The target is the sporulation protein YabP from Fumia xinanensis, possibly a single domain of it. The binder, an antibody Fv, is modelled against strands with acidic and hydrophobic side chains, and the target's nearby N-terminal segment. All structures and binding effects here are computed, not measured.

Target: MQEVKSLKLPHNIIMEDRKRLSVSGVQDVDCFDETLVILFTNMGKLTVRGNNLHVNSFNVDDGDFSMEGEIDTLEYSSEEKARGTSFLSKLFK

Starting design: VH: EVQLVESGGGLVQPGGSLRLSCAASGFLFKFYSMSWVRQAPGKGPEWVANINHDGSSTHYVDSVKGRFTISRDNAKNSLYLQMNSLRAEDTAVYYCARAARGGRARPYWGQGTLVTVSS VL: DIQMTQSPSSLSASVGDRVTVTCRASEFIDDDLNWYQQKPGKAPKVLIYAASNLQSGVPSRFSGSGSGTDFTLTISSLQPEDFATYYCQQTYGNPYTFGQGTKLEIK

Computed backbone of the complex, before any changes:
């Protein structure tokens, strides 16, 4: 059985009715509670805020992610500054 | 905060068996691949085994094939290593690790559990 | 198997020095390389993942660079707590092999 490193997957976001979110290119996930999900993507950190948020699926091997809930905001962080300003990023909780 | 806590190590005679456990918390365990890594005294680390998120795919270093079995229980957020037919060369600290395979998921390691295989 | 070759195998340096450790893969591994720091009696600590990303809680004096087959770990101003053994690991393909280590000692 041969394992070959695949090329980095494209990053896409599909949101339906502000209730369902599908994201590709997801590398890692932090889920703090039902109001905050943070996605680490190949295009940067994506913060999802809302209510009754829950992760439906995440395949770390292919980077496909889905979640449901009442979605209020989607926000990308500045790449370089966000990595070096952990205290500021925590304030968005 | 991601935490991985290993247990089940100890002293065992050659040919014996041990079962290692790893309790995971602080992340969505059921969506991540997991690994066991070992480090013999005075040596560098050696990857031992890997299991994908639902347990459908496992891989082992050649020296342990047929003797060790990696498994997981996603309902209990737990990873296991069943070690049979132990040999002196299996003496090592065994670490539980969240694998970074296929992506840029942040790696995390536990503090390890010591397995000593000695007469 | 992908072989990981670290150099140097050991290195003496003084506090405040800039230190560079290298890691070479026997075949293309893209940027799928981690760096670890290990002190005697302790578990390895993740420093860098995916060649250049700093793990949470790691001081900014550590940095990683490289892609393909040639990688470097740099400590910009060595501190007393940085004397340890450093390992690289490729995560591109099973088995996820480690380098042989670089021991960093106080001069």
């Amino acid at each position: 059985m041969q394992e070959v490193k695949s090329l980095k997957l494209p990053h896409n976001i599909i949101m339906e009715d502000r209730k369902r979110l599908s994201v590709s290119g997801v590398q890692d996930v932090d889920c703090f509670d039902e109001t905050l999900v943070i996605l680490f993507t190949n295009m940067g950190k994506l913060t999802v805020r809302g209510n009754n948020l829950h992760v439906n699926s995440f395949n770390v091997d292919d980077g496909d992610f889905s979640m449901e809930g009442e979605i209020d905001t989607l926000e990308y962080s500045s790449e370089e500054k966000a990595r070096g300003t952990s205290f500021l990023s925590k304030l968005f909780k | 905060e991601v935490q991985l806590v290993e247990s089940g190590g100890g002293l065992v005679q050659p040919g014996g068996s041990l079962r290692l456990s790893c309790a995971a918390s602080g992340f969505l365990f059921k969506f991540y691949s997991m690994s066991w890594v070992r480090q013999a005294p005075g040596k560098g680390p050696e990857w031992v085994a890997n299991i994908n998120h639902d347990g459908s795919s496992t891989h082992y270093v050649d020296s342990v094939k047929g003797r060790f079995t990696i498994s997981r229980d996603n309902a209990k957020n737990s990873l296991y290593l069943q070690m049979n037919s132990l040999r002196a060369e299996d003496t090592a600290v065994y670490y539980c690790a969240r694998a970074a395979r296929g992506g840029r998921a942040r790696p995390y390691w536990g503090q390890g559990t010591l397995v000593t295989v000695s007469s | 198997d992908i072989q990981m070759t670290q150099s140097p195998s050991s290195l003496s340096a003084s506090v405040g020095d800039r230190v560079t450790v290298t890691c070479r893969a026997s075949e293309f591994i893209d940027d799928d390389l981690n760096w670890y720091q290990q002190k005697p009696g302790k578990a390895p600590k993740v420093l860098i993942y995916a060649a250049s990303n700093l793990q949470s809680g790691v001081p900014s004096r550590f940095s990683g660079s490289g892609s393909g087959t040639d990688f470097t770990l740099t400590i910009s101003s060595l501190q007393p707590e940085d004397f340890a053994t450093y390992y690289c690991q490729q995560t591109y393909g099973n088995p996820y092999t480690f380098g042989q280590g670089t021991k960093l000692e106080i001069k």

Numbering runs sequentially along each chain. Binder residues are marked heavy or light, and all others belong to the target. Each variant is compared with the working design, the best so far.

## Variant 1

Heavy Arg106 forms salt bridges with Asp28 and Asp30 and rests on Phe40, while light Asp32 pairs with Lys5. Do heavy Arg106Asp and light Asp32Asn leave affinity intact?

No, predicted affinity drops sharply, and no reliable pose emerges. Placing a negative charge beside two aspartates probably causes repulsion, though the light swap may contribute.

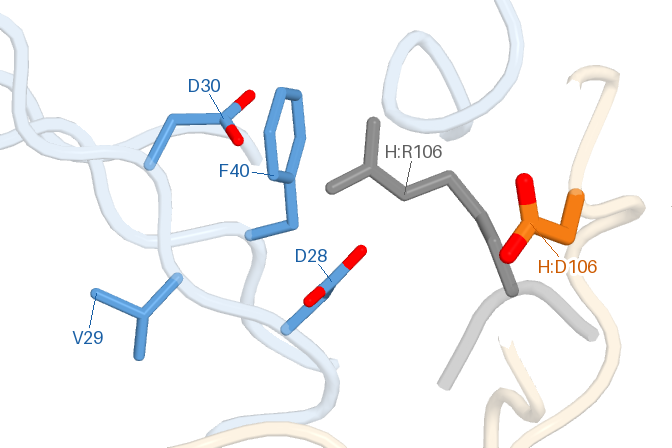
Heavy Arg106Asp near Asp28, Asp30 and Phe40, with the old side chain gray, the new one orange and target residues blue. The close-ups each come from a single predicted structure, whose polar contacts are dashed; the text goes by what most predictions agree on, which may be fewer bonds.

## Variant 2

Heavy Tyr32 hydrogen-bonds to Asp28 and the Val29 backbone and lies against Phe58 and Val60. Heavy Ser33 grazes Val60 and Asp61, and heavy Arg104 touches Gln27, near the like-charged Lys8. Are heavy Tyr32Arg, Ser33Arg and Arg104Ser neutral for binding?

No, they are predicted to be very detrimental, leaving the placement uncertain. Arginine may be a poor substitute for a ring on that hydrophobic patch.

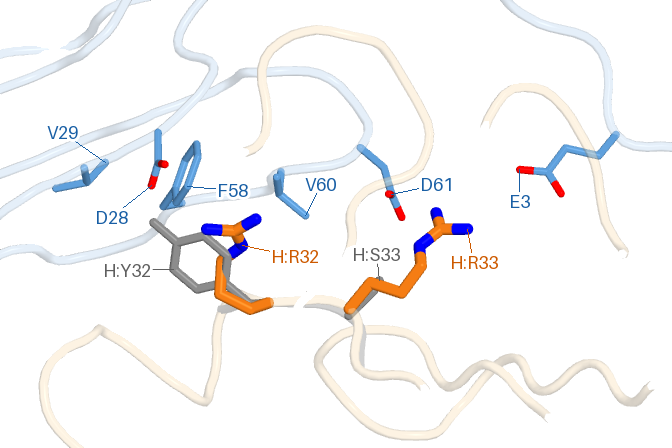
Heavy Tyr32Arg and Ser33Arg near Asp28, Phe58, Val60 and Asp61.

## Variant 3

Heavy Ser33 skims the target, heavy Ala105 touches Asp28 and bonds backbone to backbone with Gln27, and light Tyr92 leans on Lys5. Are heavy Ser33Tyr, heavy Ala105Tyr and light Tyr92Glu positive, negative or null for affinity?

Null, by prediction. In a shifted pose, both new tyrosines reach Val60, heavy Tyr33 hydrogen-bonds to Asp61, and light Glu92 pairs with Lys5. Losing backbone hydrogen bonds from heavy Ala105 and Arg106 may offset these gains.

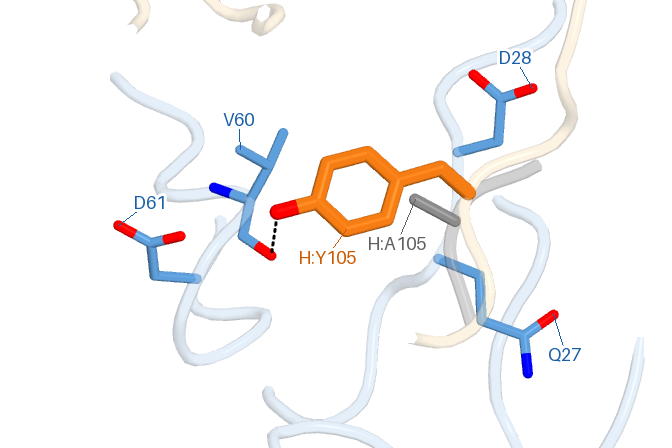
Heavy Ala105Tyr near Gln27, Asp28 and Val60.

## Variant 4

Heavy Leu28 sits against Val55, and heavy Ser33 brushes Val60 and Asp61. Do heavy Leu28Phe and Ser33Gly strengthen binding?

No, modelled binding is much weaker, with no dependable pose. The ring may be too bulky, or glycine may loosen the loop.

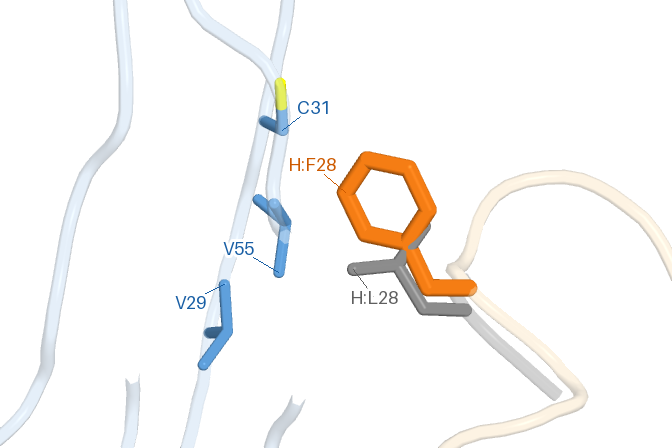
Heavy Leu28Phe near Val29, Cys31 and Val55.

## Variant 5

Heavy Gly102 grazes Lys5, heavy Ala105 meets Gln27 and Asp28, and heavy Arg106 bridges Asp28 and Asp30. Would heavy Gly102Leu, Ala105Gly and Arg106Lys make the binder better?

Probably not; it looks far worse, with no convincing placement. Lysine keeps the charge but lacks arginine's broad, flat guanidinium group, which may be needed to span both acids. The other swaps could also be responsible.

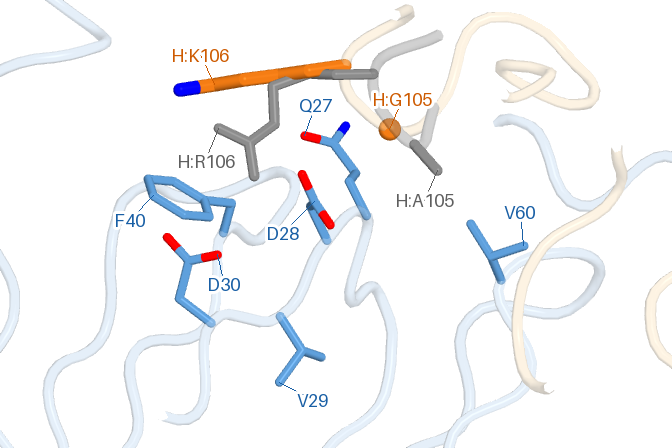
Heavy Arg106Lys and Ala105Gly near Gln27, Asp28, Asp30 and Phe40.

## Variant 6

Heavy Arg104 touches Gln27, heavy Arg106 holds the aspartate pair, and light Asp30 only brushes Lys5 and Lys8. Does affinity survive heavy Arg104Met, heavy Arg106Lys and light Asp30Gln?

No, computed affinity falls steeply and the pose is unresolved. Heavy Lys106 recurs with different companions, strengthening the suspicion that charge alone is insufficient there.

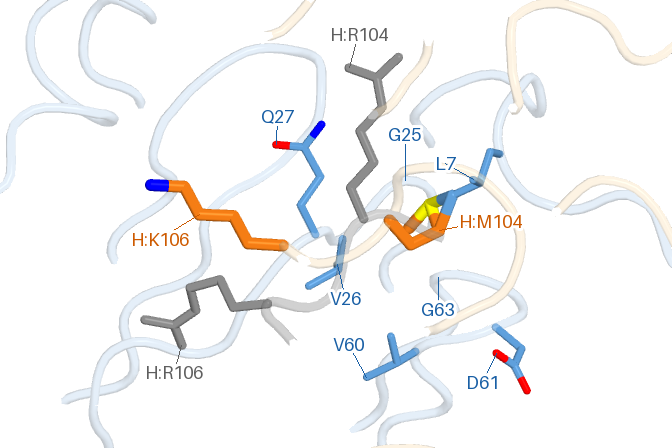
Heavy Arg104Met and Arg106Lys, with Leu7, Gln27, Val60 and Asp61 drawn.

## Variant 7

Heavy His53 and Ala99 have no stable target contact, and heavy Gly102 hardly reaches Lys5. Are heavy His53Lys, Ala99Leu and Gly102Arg neutral changes?

No, they are predicted to be highly beneficial, and this becomes the working design. The pose shifts, with heavy Lys53 hydrogen-bonding to the Phe58 backbone and heavy Arg102 lying along Glu3 and Lys5, forming a salt bridge with Glu3. Heavy Leu99 still makes no lasting contact. Longer side chains plausibly add contacts at little cost, but no single swap can be credited.

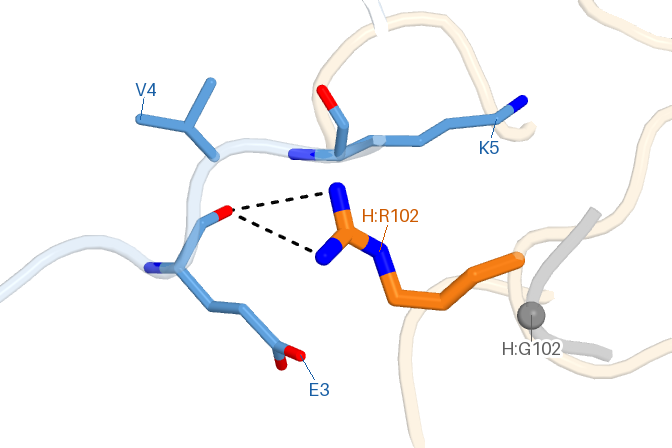
Heavy Gly102Arg near Glu3, Val4 and Lys5.

## Variant 8

Heavy Arg102 now engages Glu3 and Lys5, and light Phe28 touches Gln2. How would you rate heavy Arg102Tyr with light Phe28Leu for affinity: positive, negative or null?

Null, most likely. Neither new residue holds a target contact, suggesting that the heavy Arg102 salt bridge is dispensable. The working design stays.

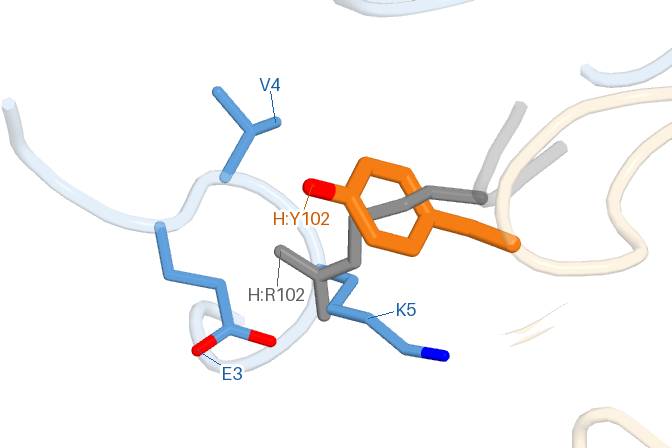
Heavy Arg102Tyr near Glu3, Val4 and Lys5.

## Variant 9

Heavy Phe31 covers Val55, Ser57 and Phe58, heavy Arg102 pairs with Glu3, and light Phe28 meets Gln2. Do heavy Phe31Asn, heavy Arg102Ser and light Phe28Ile tighten binding?

No, binding is expected to weaken greatly, and no trustworthy pose appears. Since the latter two positions tolerated other swaps, the likeliest cause is small, polar asparagine failing to cover the hydrophobic strand surface.

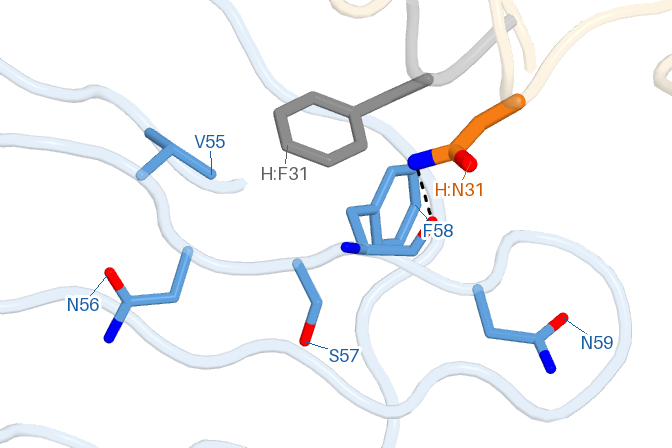
Heavy Phe31Asn near Val55, Ser57 and Phe58.

## Variant 10

Heavy Tyr32 hydrogen-bonds to Asp28 and Val29, heavy Ala105 rests on Asp28, and heavy Arg106 bridges Asp28 and Asp30. Would heavy Tyr32Phe, Ala105Ser and Arg106Lys improve the binder?

Probably not; it looks much worse and finds no clear pose. Phenylalanine lacks the hydrogen-bonding hydroxyl, but with heavy Lys106 also present, that loss cannot be judged separately.

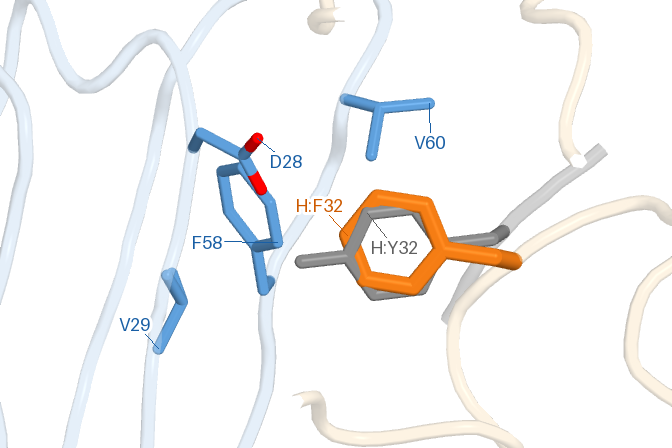
Heavy Tyr32Phe near Asp28, Val29, Phe58 and Val60.

## Variant 11

Heavy Leu28 touches Cys31 and Val55, and heavy Arg102 contacts Glu3 and Lys5. Do heavy Leu28Ile and Arg102Asn preserve affinity?

No, predicted affinity drops substantially. Heavy Ile28 keeps the same partners, heavy Asn102 touches Lys5 and gains a backbone hydrogen bond with it, and a pose shift separates heavy Arg104 from Gln27. These contacts do not readily explain the drop, since variant 8 gave up Glu3 without clear cost.

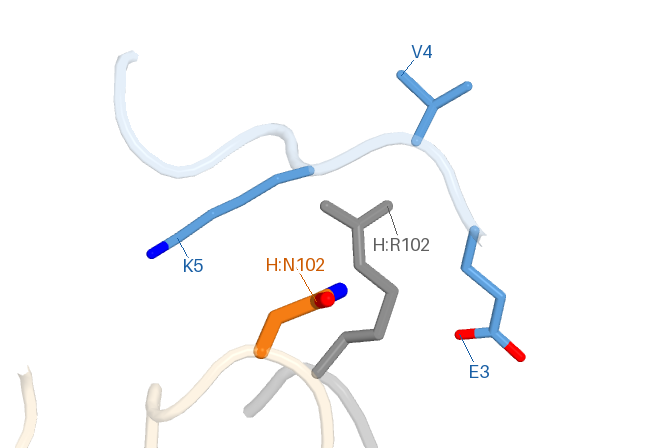
Heavy Arg102Asn near Glu3, Val4 and Lys5.

## Variant 12

Heavy Ala105 lies against Asp28, and heavy Arg106 binds Asp28, Asp30 and Phe40. Is the pair heavy Ala105His and Arg106Trp neutral?

No, it is computed to be severely detrimental, without a credible pose. Tryptophan cannot form the salt bridges, and two added rings may crowd the loop.

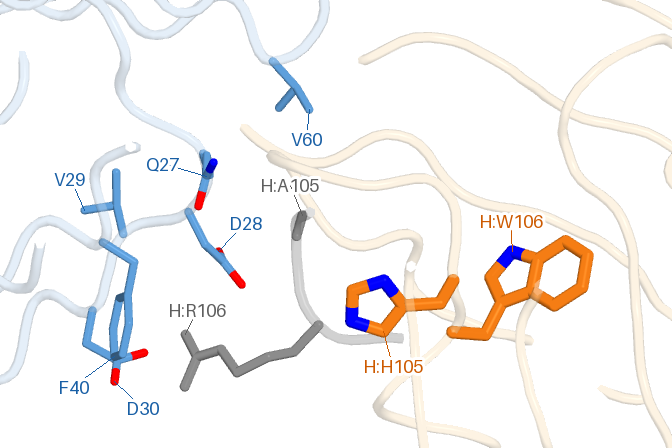
Heavy Arg106Trp and Ala105His near Asp28, Asp30 and Phe40.

## Variant 13

Light Phe28 touches Gln2, while light Asp31 and Asp32 both form salt bridges with Lys5. Are light Phe28His, Asp31Trp and Asp32Tyr positive, negative or null for affinity?

Strongly negative, most likely. Of the three, only light Trp31 keeps contact, leaning on Lys5. The pose shifts and heavy Arg102 loses its Glu3 salt bridge. Removing both acids probably costs charge complementarity with the lysine.

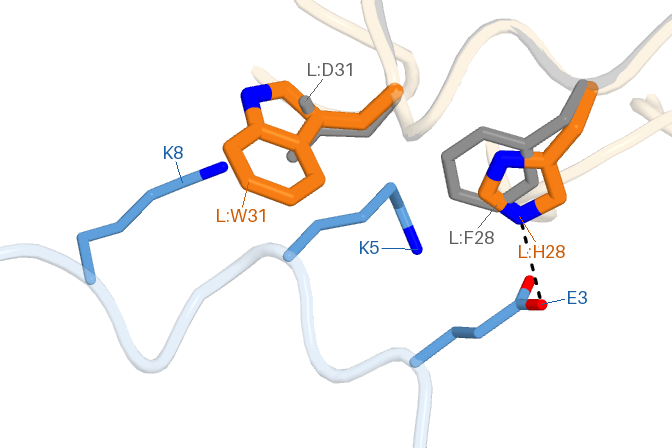
Light Asp31Trp and Phe28His near Glu3, Lys5 and Lys8.

## Variant 14

Heavy Tyr32 contacts Asp28, Val29, Phe58 and Val60, light Asp32 pairs with Lys5, and light Ser52 has no regular partner. Do heavy Tyr32Leu, light Asp32Pro and light Ser52Asn strengthen binding?

No, predicted binding is far weaker and the placement unreliable. Leucine offers neither ring nor hydroxyl, while proline removes a charge and may distort the light loop.

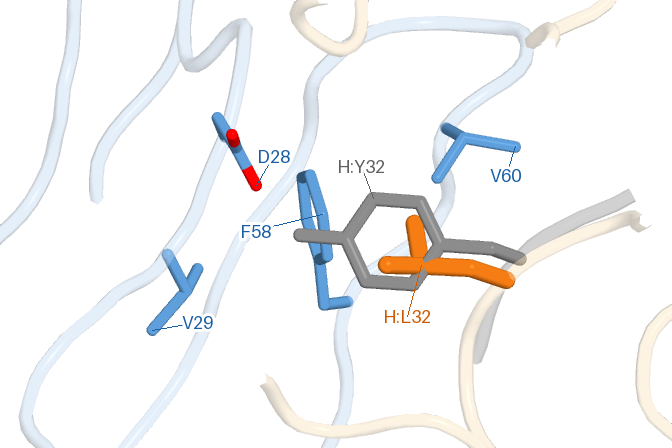
Heavy Tyr32Leu near Asp28, Val29, Phe58 and Val60.

## Variant 15

Heavy Ser33 has no persistent contact in the working design, and light Phe28 touches Gln2. Would heavy Ser33Pro and light Phe28Glu make the binder better?

Probably, yes: the prediction plainly improves, making this the working design. Heavy Pro33 settles against Val60, while light Glu28 has no stable partner. Proline may add hydrophobic contact and stiffen its loop, though the two swaps are not tested apart.

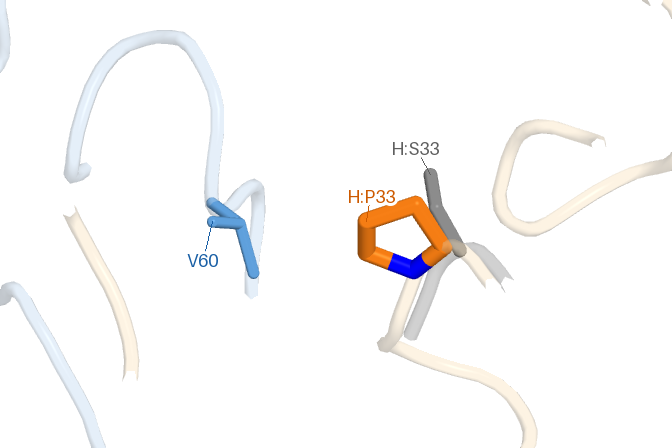
Heavy Ser33Pro beside Val60.

## Variant 16

Heavy Arg104 now lies against Ser6 and Val60 and hydrogen-bonds to the Asp61 backbone. Heavy Ala105 touches Asp28, and heavy Arg106 bridges Asp28 and Asp30. Do heavy Arg104Thr, Ala105Asn and Arg106Tyr leave affinity intact?

No, modelled affinity falls sharply, with no settled pose. Removing both arginines probably leaves the loop poorly matched to this acidic surface.

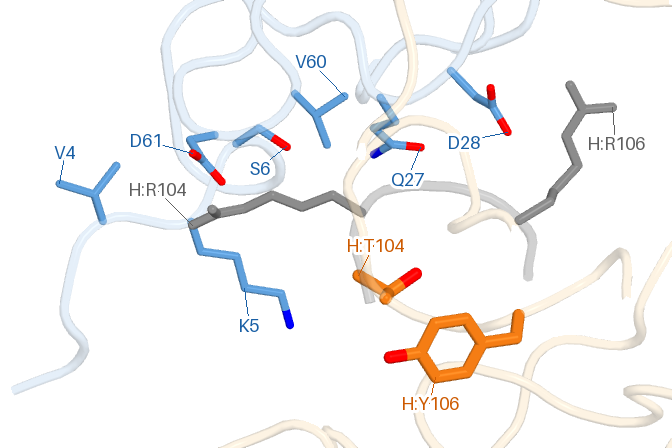
Heavy Arg104Thr and Arg106Tyr near Ser6, Asp28, Val60 and Asp61.

## Variant 17

Heavy Pro33 rests on Val60, and heavy Lys53 hydrogen-bonds to the Phe58 backbone. Are heavy Pro33Gln and Lys53Gln neutral for binding?

Yes, they are predicted to be about neutral, and the working design stays. Both glutamines hydrogen-bond to Asp61 in a shifted pose, while heavy Phe31 loses Asn56 and heavy Tyr32 loses Val60. The new polar contacts seem to balance those given up.

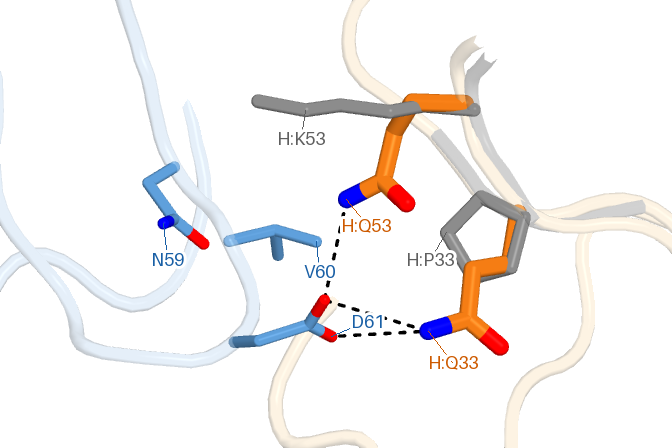
Heavy Lys53Gln and Pro33Gln near Asn59, Val60 and Asp61.

## What the target wants

The best design is variant 15, carrying heavy Ser33Pro, His53Lys, Ala99Leu and Gly102Arg, plus light Phe28Glu. It is predicted to bind far better than the start, with moderate confidence in its interface.

Final design: VH: EVQLVESGGGLVQPGGSLRLSCAASGFLFKFYPMSWVRQAPGKGPEWVANINKDGSSTHYVDSVKGRFTISRDNAKNSLYLQMNSLRAEDTAVYYCARLARRGRARPYWGQGTLVTVSS VL: DIQMTQSPSSLSASVGDRVTVTCRASEEIDDDLNWYQQKPGKAPKVLIYAASNLQSGVPSRFSGSGSGTDFTLTISSLQPEDFATYYCQQTYGNPYTFGQGTKLEIK

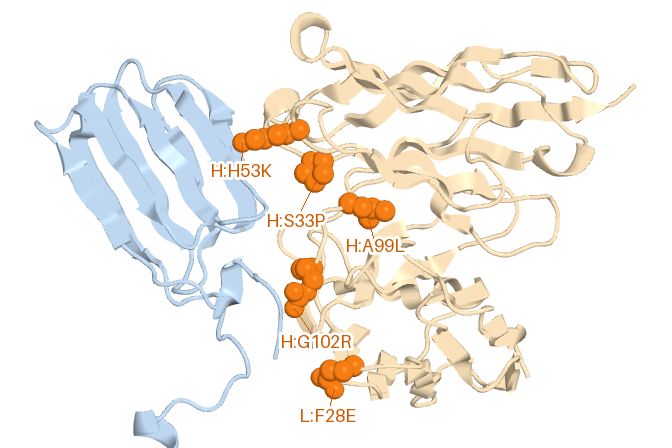
The whole final complex, with the target pale blue, the binder pale orange and side chains that differ from the start as orange spheres.

The predictions favor a heavy chain that grips two features. For the acidic Asp28 and Asp30, keep heavy Arg106, with heavy Arg98 also pairing with Asp28. For the hydrophobic surface of Val55, Phe58 and Val60, keep heavy Leu28, Phe31 and Tyr32, whose hydroxyl can also reach the acidic strand. Around these, they favor heavy Arg104 reaching the Asp61 backbone, and either proline and lysine or two glutamines at heavy 33 and 53.

Avoid replacing heavy Arg106, even with lysine, or disturbing heavy Leu28, Phe31 or Tyr32. Every variant that does so fares far worse in prediction, although each carries other swaps too. Removing the acids at light 31 and 32 also looks risky, though neither holds a steady contact in the final model.